Client: The target is a phosphoribosyltransferase domain-containing protein.

Target sequence: MHFRDRVDAGKQLAQALKKFQKHDGVVYALPRGGVVLGVEVARALGMPLDLLIPRKIGHPRQPEYAIGAVVENGEMVCNREEVARVDPQWFRQEVETERQEARRRRELYLGGREPAPVEGRTAIIVDDGIATGLTMEVAIRDARRRQPAHLVVAVPVAPPETVERLAREVDEFVVLDPSPYFLGAVGAYYDHFLQVTDEEVIALLRSVSSRETAKQHGFP

Starting binder: MSESEIEFPLFLILRRDGTYKAVLIEEKGGKEKVISEVDGLKSSELEAVLKEMRKLRERLERRQ

A model of the two together, with the target as the first chain:
């Protein structure tokens, strides 16, 4: 089982989400890779596309090992055992550094555009896959604070145990072509999985906001 | 992807109560048709259902 690229995966994800076509809702992509899929889903459902921008907090001696995740507005998930073993002052500073980066990225990608209103509506969170689930978990908490009536997570691929854990926090969790085994990396499920650039993200977001299917859902 | 192509998406929906729904659909020209659907699955039942749906999908894909 594989996807050719993120566009292919996004189109298949949109097929699985067609039942939401009549819903009043918002698609939230996790940048950068998730935006490619989010465009396909937003177009297919006729929904505005917005972002949730989680940031990992890396271990100080192993930066690629995430010990937590934050969003710009105060939500945080952390591995308590690991956090207890690091310098508390360093951790507080790292959290603030990553929150500032999330704010910077939102400004860069969306140029001060107001968040799409989602209270009482359907929120659909999209990414290109889930490995550990920290960034998706904090994104779920951020989306829940916005009080949607129905909260959906949709990804092409995720480990089964992560899906079971995160699904308890949402109304529906959608995954494509599930495998009994997780291959250890999201990229293993894609033939082409190049890094998505900031410029590509910006161009993709503009392409959705300029189309006729962009409605009164908070897009300029 | 042309509207004349036929695709067979297979996906899971996990609900808050911990039950799964497995769905295999036929997608052709913007229209979809449910080929197989099993709801209310426990985690322990899922592998057997997905194995059968994958076999069905493979047969359908070969007939194209």
């Amino acid at each position: 089982m594989h996807f050719r690229d993120r566009v292919d995966a996004g189109k298949q994800l949109a097929q699985a989400l067609k039942k939401f076509q009549k819903h009043d809702g918002v698609v939230y992509a996790l940048p950068r890779g998730g935006v490619v899929l989010g465009v396909e889903v937003a177009r297919a459902l006729g929904m505005p596309l917005d972002l949730l921008i989680p940031r990992k907090i890396g271990h100080p001696r192993q930066p690629e090992y995430a010990i937590g995740a934050v969003v710009e507005n105060g939500e945080m998930v952390c591995n308590r055992e690991e956090v207890a073993r690091v310098d508390p002052q360093w951790f507080r500073q790292e959290v603030e550094t990553e929150r500032q980066e999330a704010r910077r990225r939102r400004e860069l990608y969306l140029g001060g555009r107001e968040p799409a209103p989602v209270e009482g509506r359907t929120a659909i969170i999209v990414d290109d896959g889930i490995a550990t689930g920290l960034t998706m978990e904090v994104a779920i908490r951020d989306a829940r604070r916005r009080q949607p009536a129905h909260l959906v997570v949709a990804v092409p691929v995720a480990p089964p145990e992560t899906v079971e854990r995160l699904a308890r926090e949402v109304d529906e969790f959608v995954v494509l072509d599930p495998s009994p085994y997780f291959l250890g990396a999201v990229g293993a499920y894609y033939d082409h999985f190049l890094q998505v650039t900031d410029e590509e993200v910006i161009a993709l977001l503009r392409s959705v906001s300029s189309r006729e299917t962009a409605k009164q859902h908070g897009f300029p | 992807m042309s509207e004349s192509e036929i695709e067979f998406p297979l996906f899971l929906i996990l609900r808050r109560d911990g039950t799964y729904k497995a769905v295999l659909i036929e997608e052709k020209g913007g229209k979809e048709k449910v080929i197989s659907e099993v709801d209310g699955l426990k985690s322990s039942e899922l592998e057997a259902v997905l194995k059968e749906m994958r076999k069905l999908r493979e047969r359908l894909e070969r007939r194209q």

Consultant: All structures and binding effects here are computed estimates, with no experimental test behind them.

Client: What happens with p.Ile13Val + p.Glu27Val in the binder?

Consultant: Predicted binding is improved, and this variant becomes the working design. In the binder's first strand, Val13 rests against target Glu172, as isoleucine does. In the second, Val27 keeps the contact with target Gln15 but gives up a salt bridge to Lys18. These contacts don't explain the gain, and neither substitution can take sole credit.

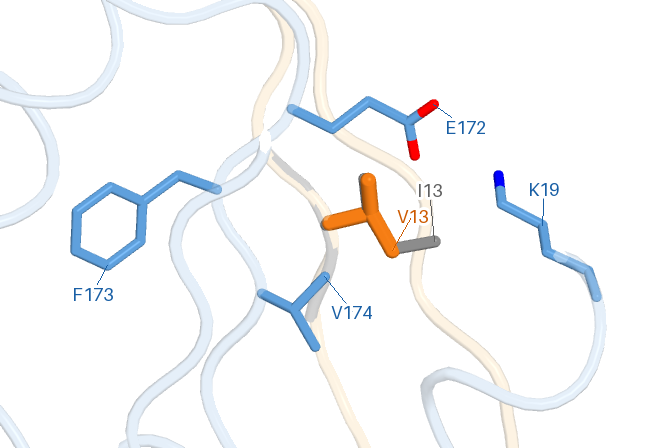
Binder p.Ile13Val near target Glu172 and Val174, with the old side chain gray, the new one orange and target residues blue. These views use one predicted model apiece and draw its polar contacts as dashes; only those that persist from model to model count as bonds in the text.

Client: How does p.Arg16Glu fare?

Consultant: It is strongly disfavored by the calculation. Arginine in this binder loop forms a salt bridge with target Asp171, lies against Arg168 and hydrogen-bonds to the Val170 backbone. Glutamate trades these for a backbone bond to Asp171 and brings two negative charges together, which probably adds to the cost.

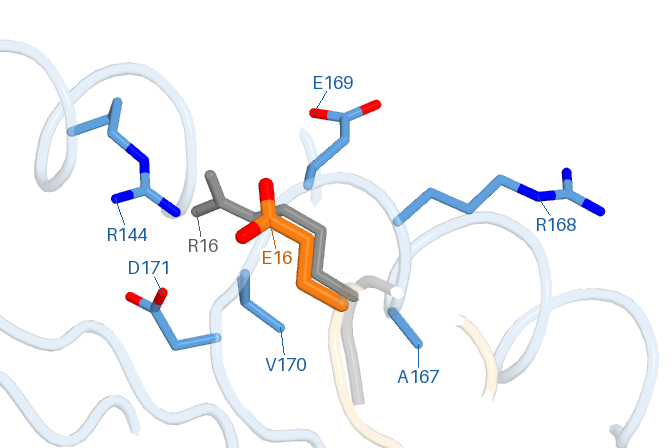
Binder p.Arg16Glu with target Arg168, Val170 and Asp171.

Client: And p.Arg57His, in the helix?

Consultant: Predicted binding is reduced. Histidine, shorter and mostly uncharged, loses arginine's salt bridge to target Asp177. Binder Leu10 and Arg54 also lose their links to that aspartate, suggesting that Arg57 helps hold this group together.

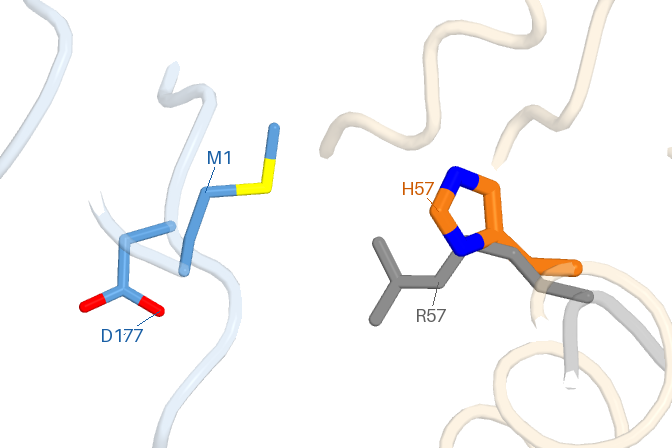
Binder p.Arg57His with target Met1 and Asp177.

Client: What does p.Phe11Asp do?

Consultant: The modelled interface deteriorates sharply. Phe11, in the binder's first strand, sits against target Ala16 and Leu176. A charge is probably costly on that nonpolar patch, but the variant cannot be placed reliably on the target, so its contacts are unknown.

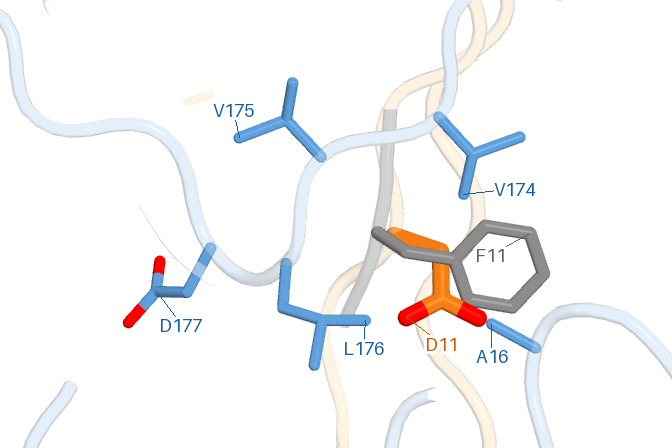
Binder p.Phe11Asp with target Ala16 and Leu176.

Client: What about p.Arg15Ala + p.Arg54Pro?

Consultant: The pair is predicted to weaken binding greatly. Binder position 15 only grazes the target with either side chain. In the helix, Pro54 loses arginine's salt bridge to target Asp177 and its hydrogen bond to the Pro178 backbone, while binder Leu10 loses its backbone bond to Asp177. Proline may also distort the helix, though its effect isn't isolated.

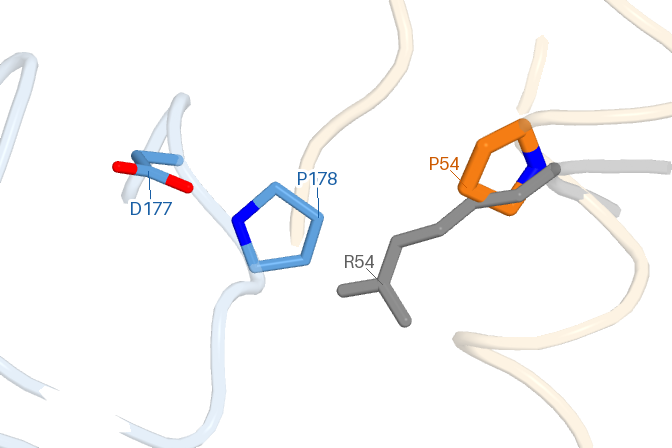
Binder p.Arg54Pro with target Asp177 and Pro178.

Client: And p.Glu32Asp, in the third strand?

Consultant: Predicted binding is essentially unchanged, so the working design keeps Glu32. Both acids touch target Lys18. Aspartate adds a salt bridge to it without evident benefit, perhaps because water competes for those charges.

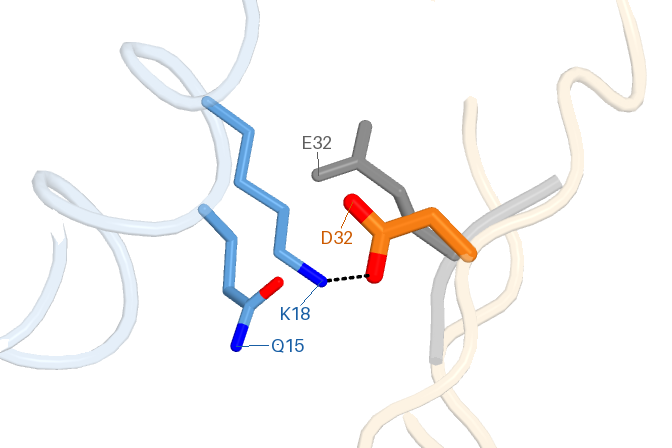
Binder p.Glu32Asp with target Gln15 and Lys18.

Client: How does p.Phe11Val compare?

Consultant: The calculation rates it about the same, and Phe11 stays. Valine still reaches target Ala16 and Leu176, so an aromatic ring appears unnecessary for covering this patch.

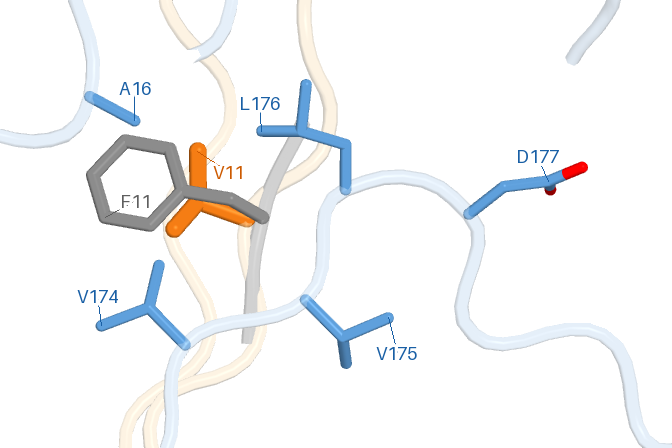
Binder p.Phe11Val with target Ala16 and Leu176.

Client: What is the outcome for p.Leu14Lys?

Consultant: Predicted binding is greatly reduced. Leu14, in the binder's first strand, nestles against target Val163, Glu164 and Ala167 and pairs with the Phe173 backbone. Lysine keeps all that and adds a salt bridge to Glu164. The likely problem is the cost of burying a charge in a largely nonpolar site.

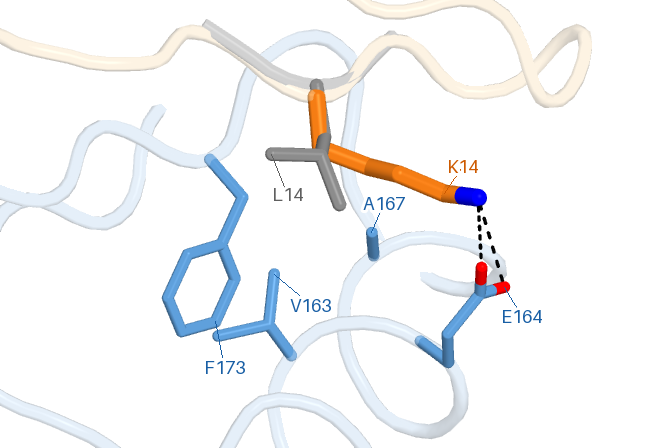
Binder p.Leu14Lys with target Val163, Glu164, Ala167 and Phe173.

Client: And p.Phe11Leu?

Consultant: The calculation strongly disfavors it. Leucine retains target Ala16 but loses Leu176, which both phenylalanine and valine reach, and binder Leu10 stops packing against target Asp177. Shape seems to matter here as well as hydrophobicity, although such modest changes hardly explain so large a drop.

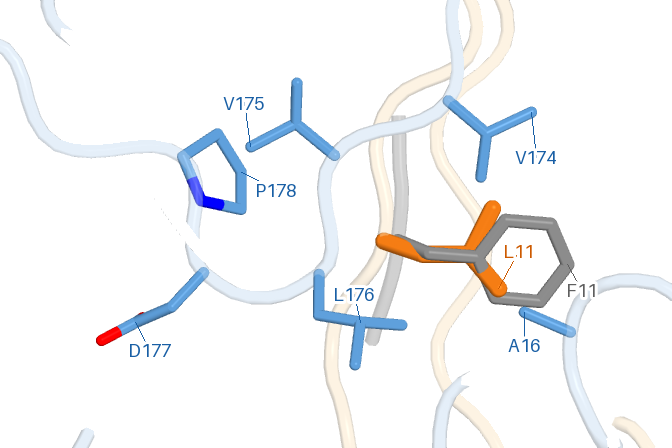
Binder p.Phe11Leu with target Ala16, Leu176 and Asp177.

Client: What comes of p.Glu32Gln?

Consultant: The modelled interface improves, and Gln32 joins the working design. It stays against target Lys18 and adds hydrogen bonds to the side chain and backbone of target Gln15. An amide can donate hydrogen bonds where glutamate and aspartate cannot, which plausibly explains the gain.

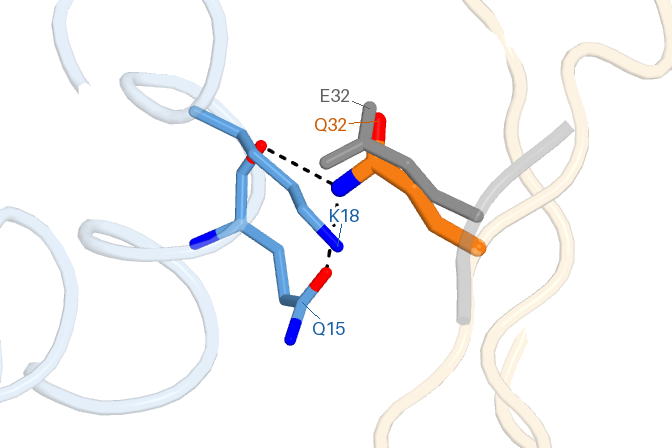
Binder p.Glu32Gln with target Gln15 and Lys18.

Client: How about p.Leu12Tyr?

Consultant: It is predicted to strengthen binding and is carried forward. This first-strand residue keeps its backbone pairing and packing with target Val175 but no longer touches Pro178. Elsewhere, binder Val13 gains contact with target Val174, and binder Ser43 hydrogen-bonds to target Glu164. The benefit may be indirect, since tyrosine's own contacts don't account for it.

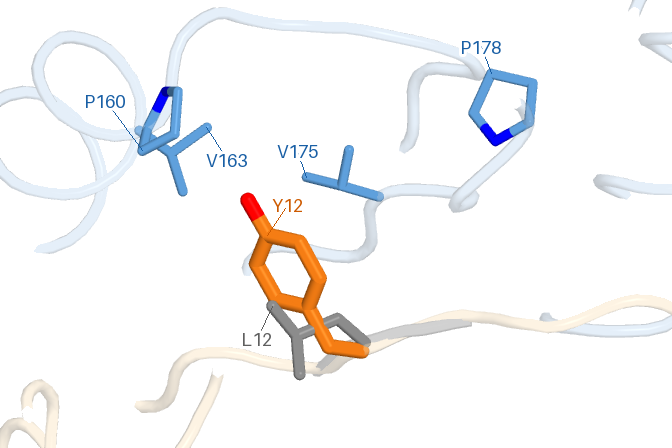
Binder p.Leu12Tyr with target Val175 and Pro178.

Client: What about p.Phe11Tyr + p.Val13Trp?

Consultant: Together they reduce predicted binding. Tyr11 still meets target Ala16 and Leu176, and Trp13 extends beyond target Glu172 and Val174 to Lys19 and Phe20. Binder Ile25, however, loses touch with target Gln15. The extra bulk may disturb the fit, but the two effects cannot be separated.

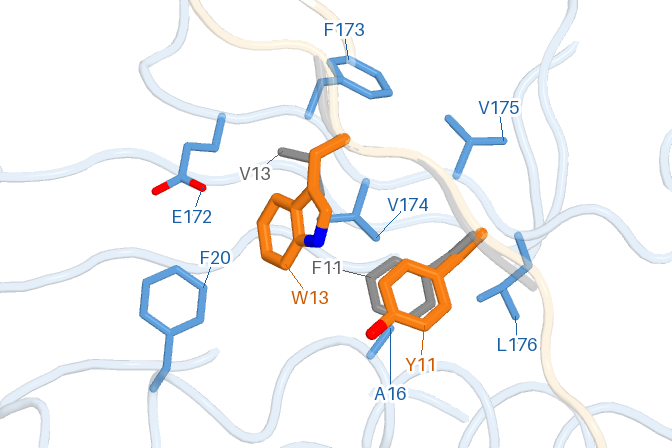
Binder p.Phe11Tyr + p.Val13Trp with target Ala16, Phe20, Glu172, Val174 and Leu176.

Client: And p.Leu14Val + p.Leu50Ile?

Consultant: The modelled interface deteriorates severely, and the binder shifts on the target. Val14 touches target Val174, abandoning leucine's site at Val163, Glu164 and Ala167 and its backbone bond to Phe173. In the helix, Ile50 meets target Pro178, whereas leucine only skims Asp177. Binder Leu10 also loses its backbone bond to Asp177. Valine may be too short to anchor the strand, though either substitution could contribute.

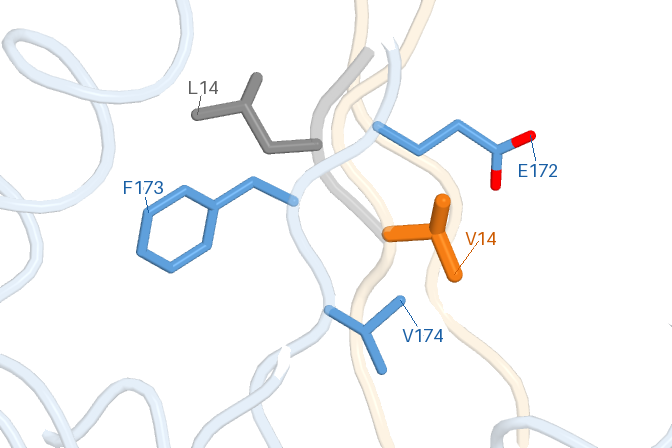
Binder p.Leu14Val with target Glu172, Phe173 and Val174, the old binder superimposed on the new pose.

Client: How does p.Arg16Trp + p.Gln32Ser do?

Consultant: This variant is disfavored by the calculation. Trp16 keeps backbone pairing and contact with target Asp171 but lacks arginine's salt bridge and its hydrogen bond to the Arg168 backbone. The short Ser32 scarcely reaches target Gln15 and Lys18, losing glutamine's hydrogen bonds. Either loss could matter.

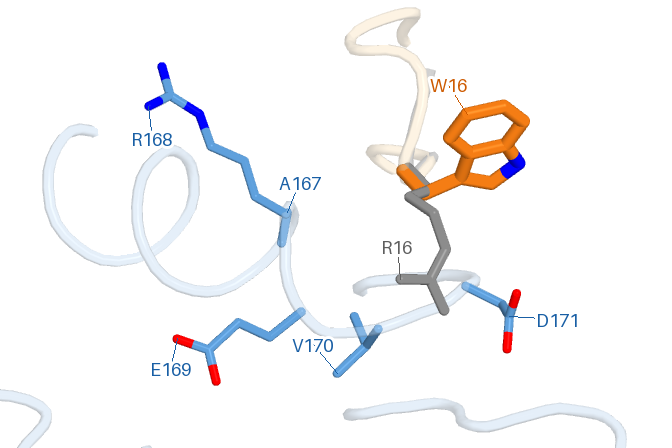
Binder p.Arg16Trp with target Arg168, Val170 and Asp171.

Client: And p.Pro9Thr?

Consultant: Predicted binding is about the same, so Pro9 remains. Either residue in this binder loop merely brushes target Gln12, and threonine's added touch on Leu176 is equally light.

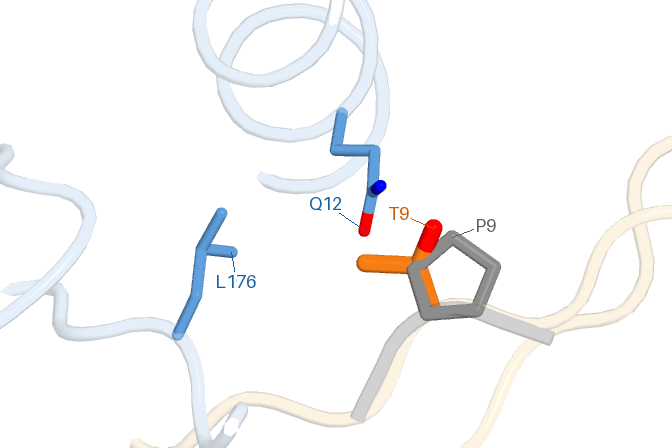
Binder p.Pro9Thr with target Gln12 and Leu176.

Client: Which design ranks highest overall?

Consultant: The working design carrying p.Leu12Tyr + p.Val13's retained change (p.Ile13Val) + p.Glu27Val + p.Glu32Gln. Its predicted binding is far better than the starting binder's, and its interface is modelled with confidence.

Its sequence is: MSESEIEFPLFYVLRRDGTYKAVLIEVKGGKQKVISEVDGLKSSELEAVLKEMRKLRERLERRQ

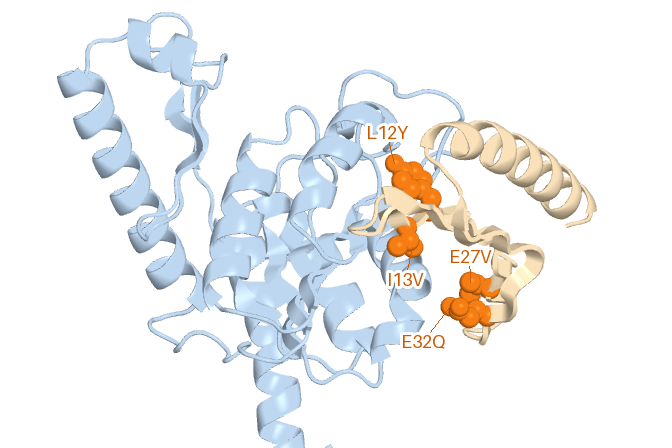
The final complex, with the target pale blue, the binder pale orange and side chains that differ from the start as orange spheres.

Client: What does this target want from a binder?

Consultant: The predictions favor a strand whose residues 10, 12 and 14 pair with the backbone of target Asp177, Val175 and Phe173. Along it, they prefer phenylalanine or valine at 11 against target Ala16 and Leu176, tyrosine at 12, and leucine at 14 against target Val163 and Ala167. Valines at binder positions 13 and 27 are supported only as a pair.

Around that strand, they favor binder Arg16 facing target Asp171, binder Arg54 and Arg57 near target Asp177, and binder Gln32 hydrogen-bonding to target Gln15. They argue against aspartate or leucine at binder position 11, lysine at 14, glutamate at 16 and histidine at 57. Proline in the helix, valine at 14 and added bulk at 11 and 13 also look risky, though that evidence comes only from combined substitutions.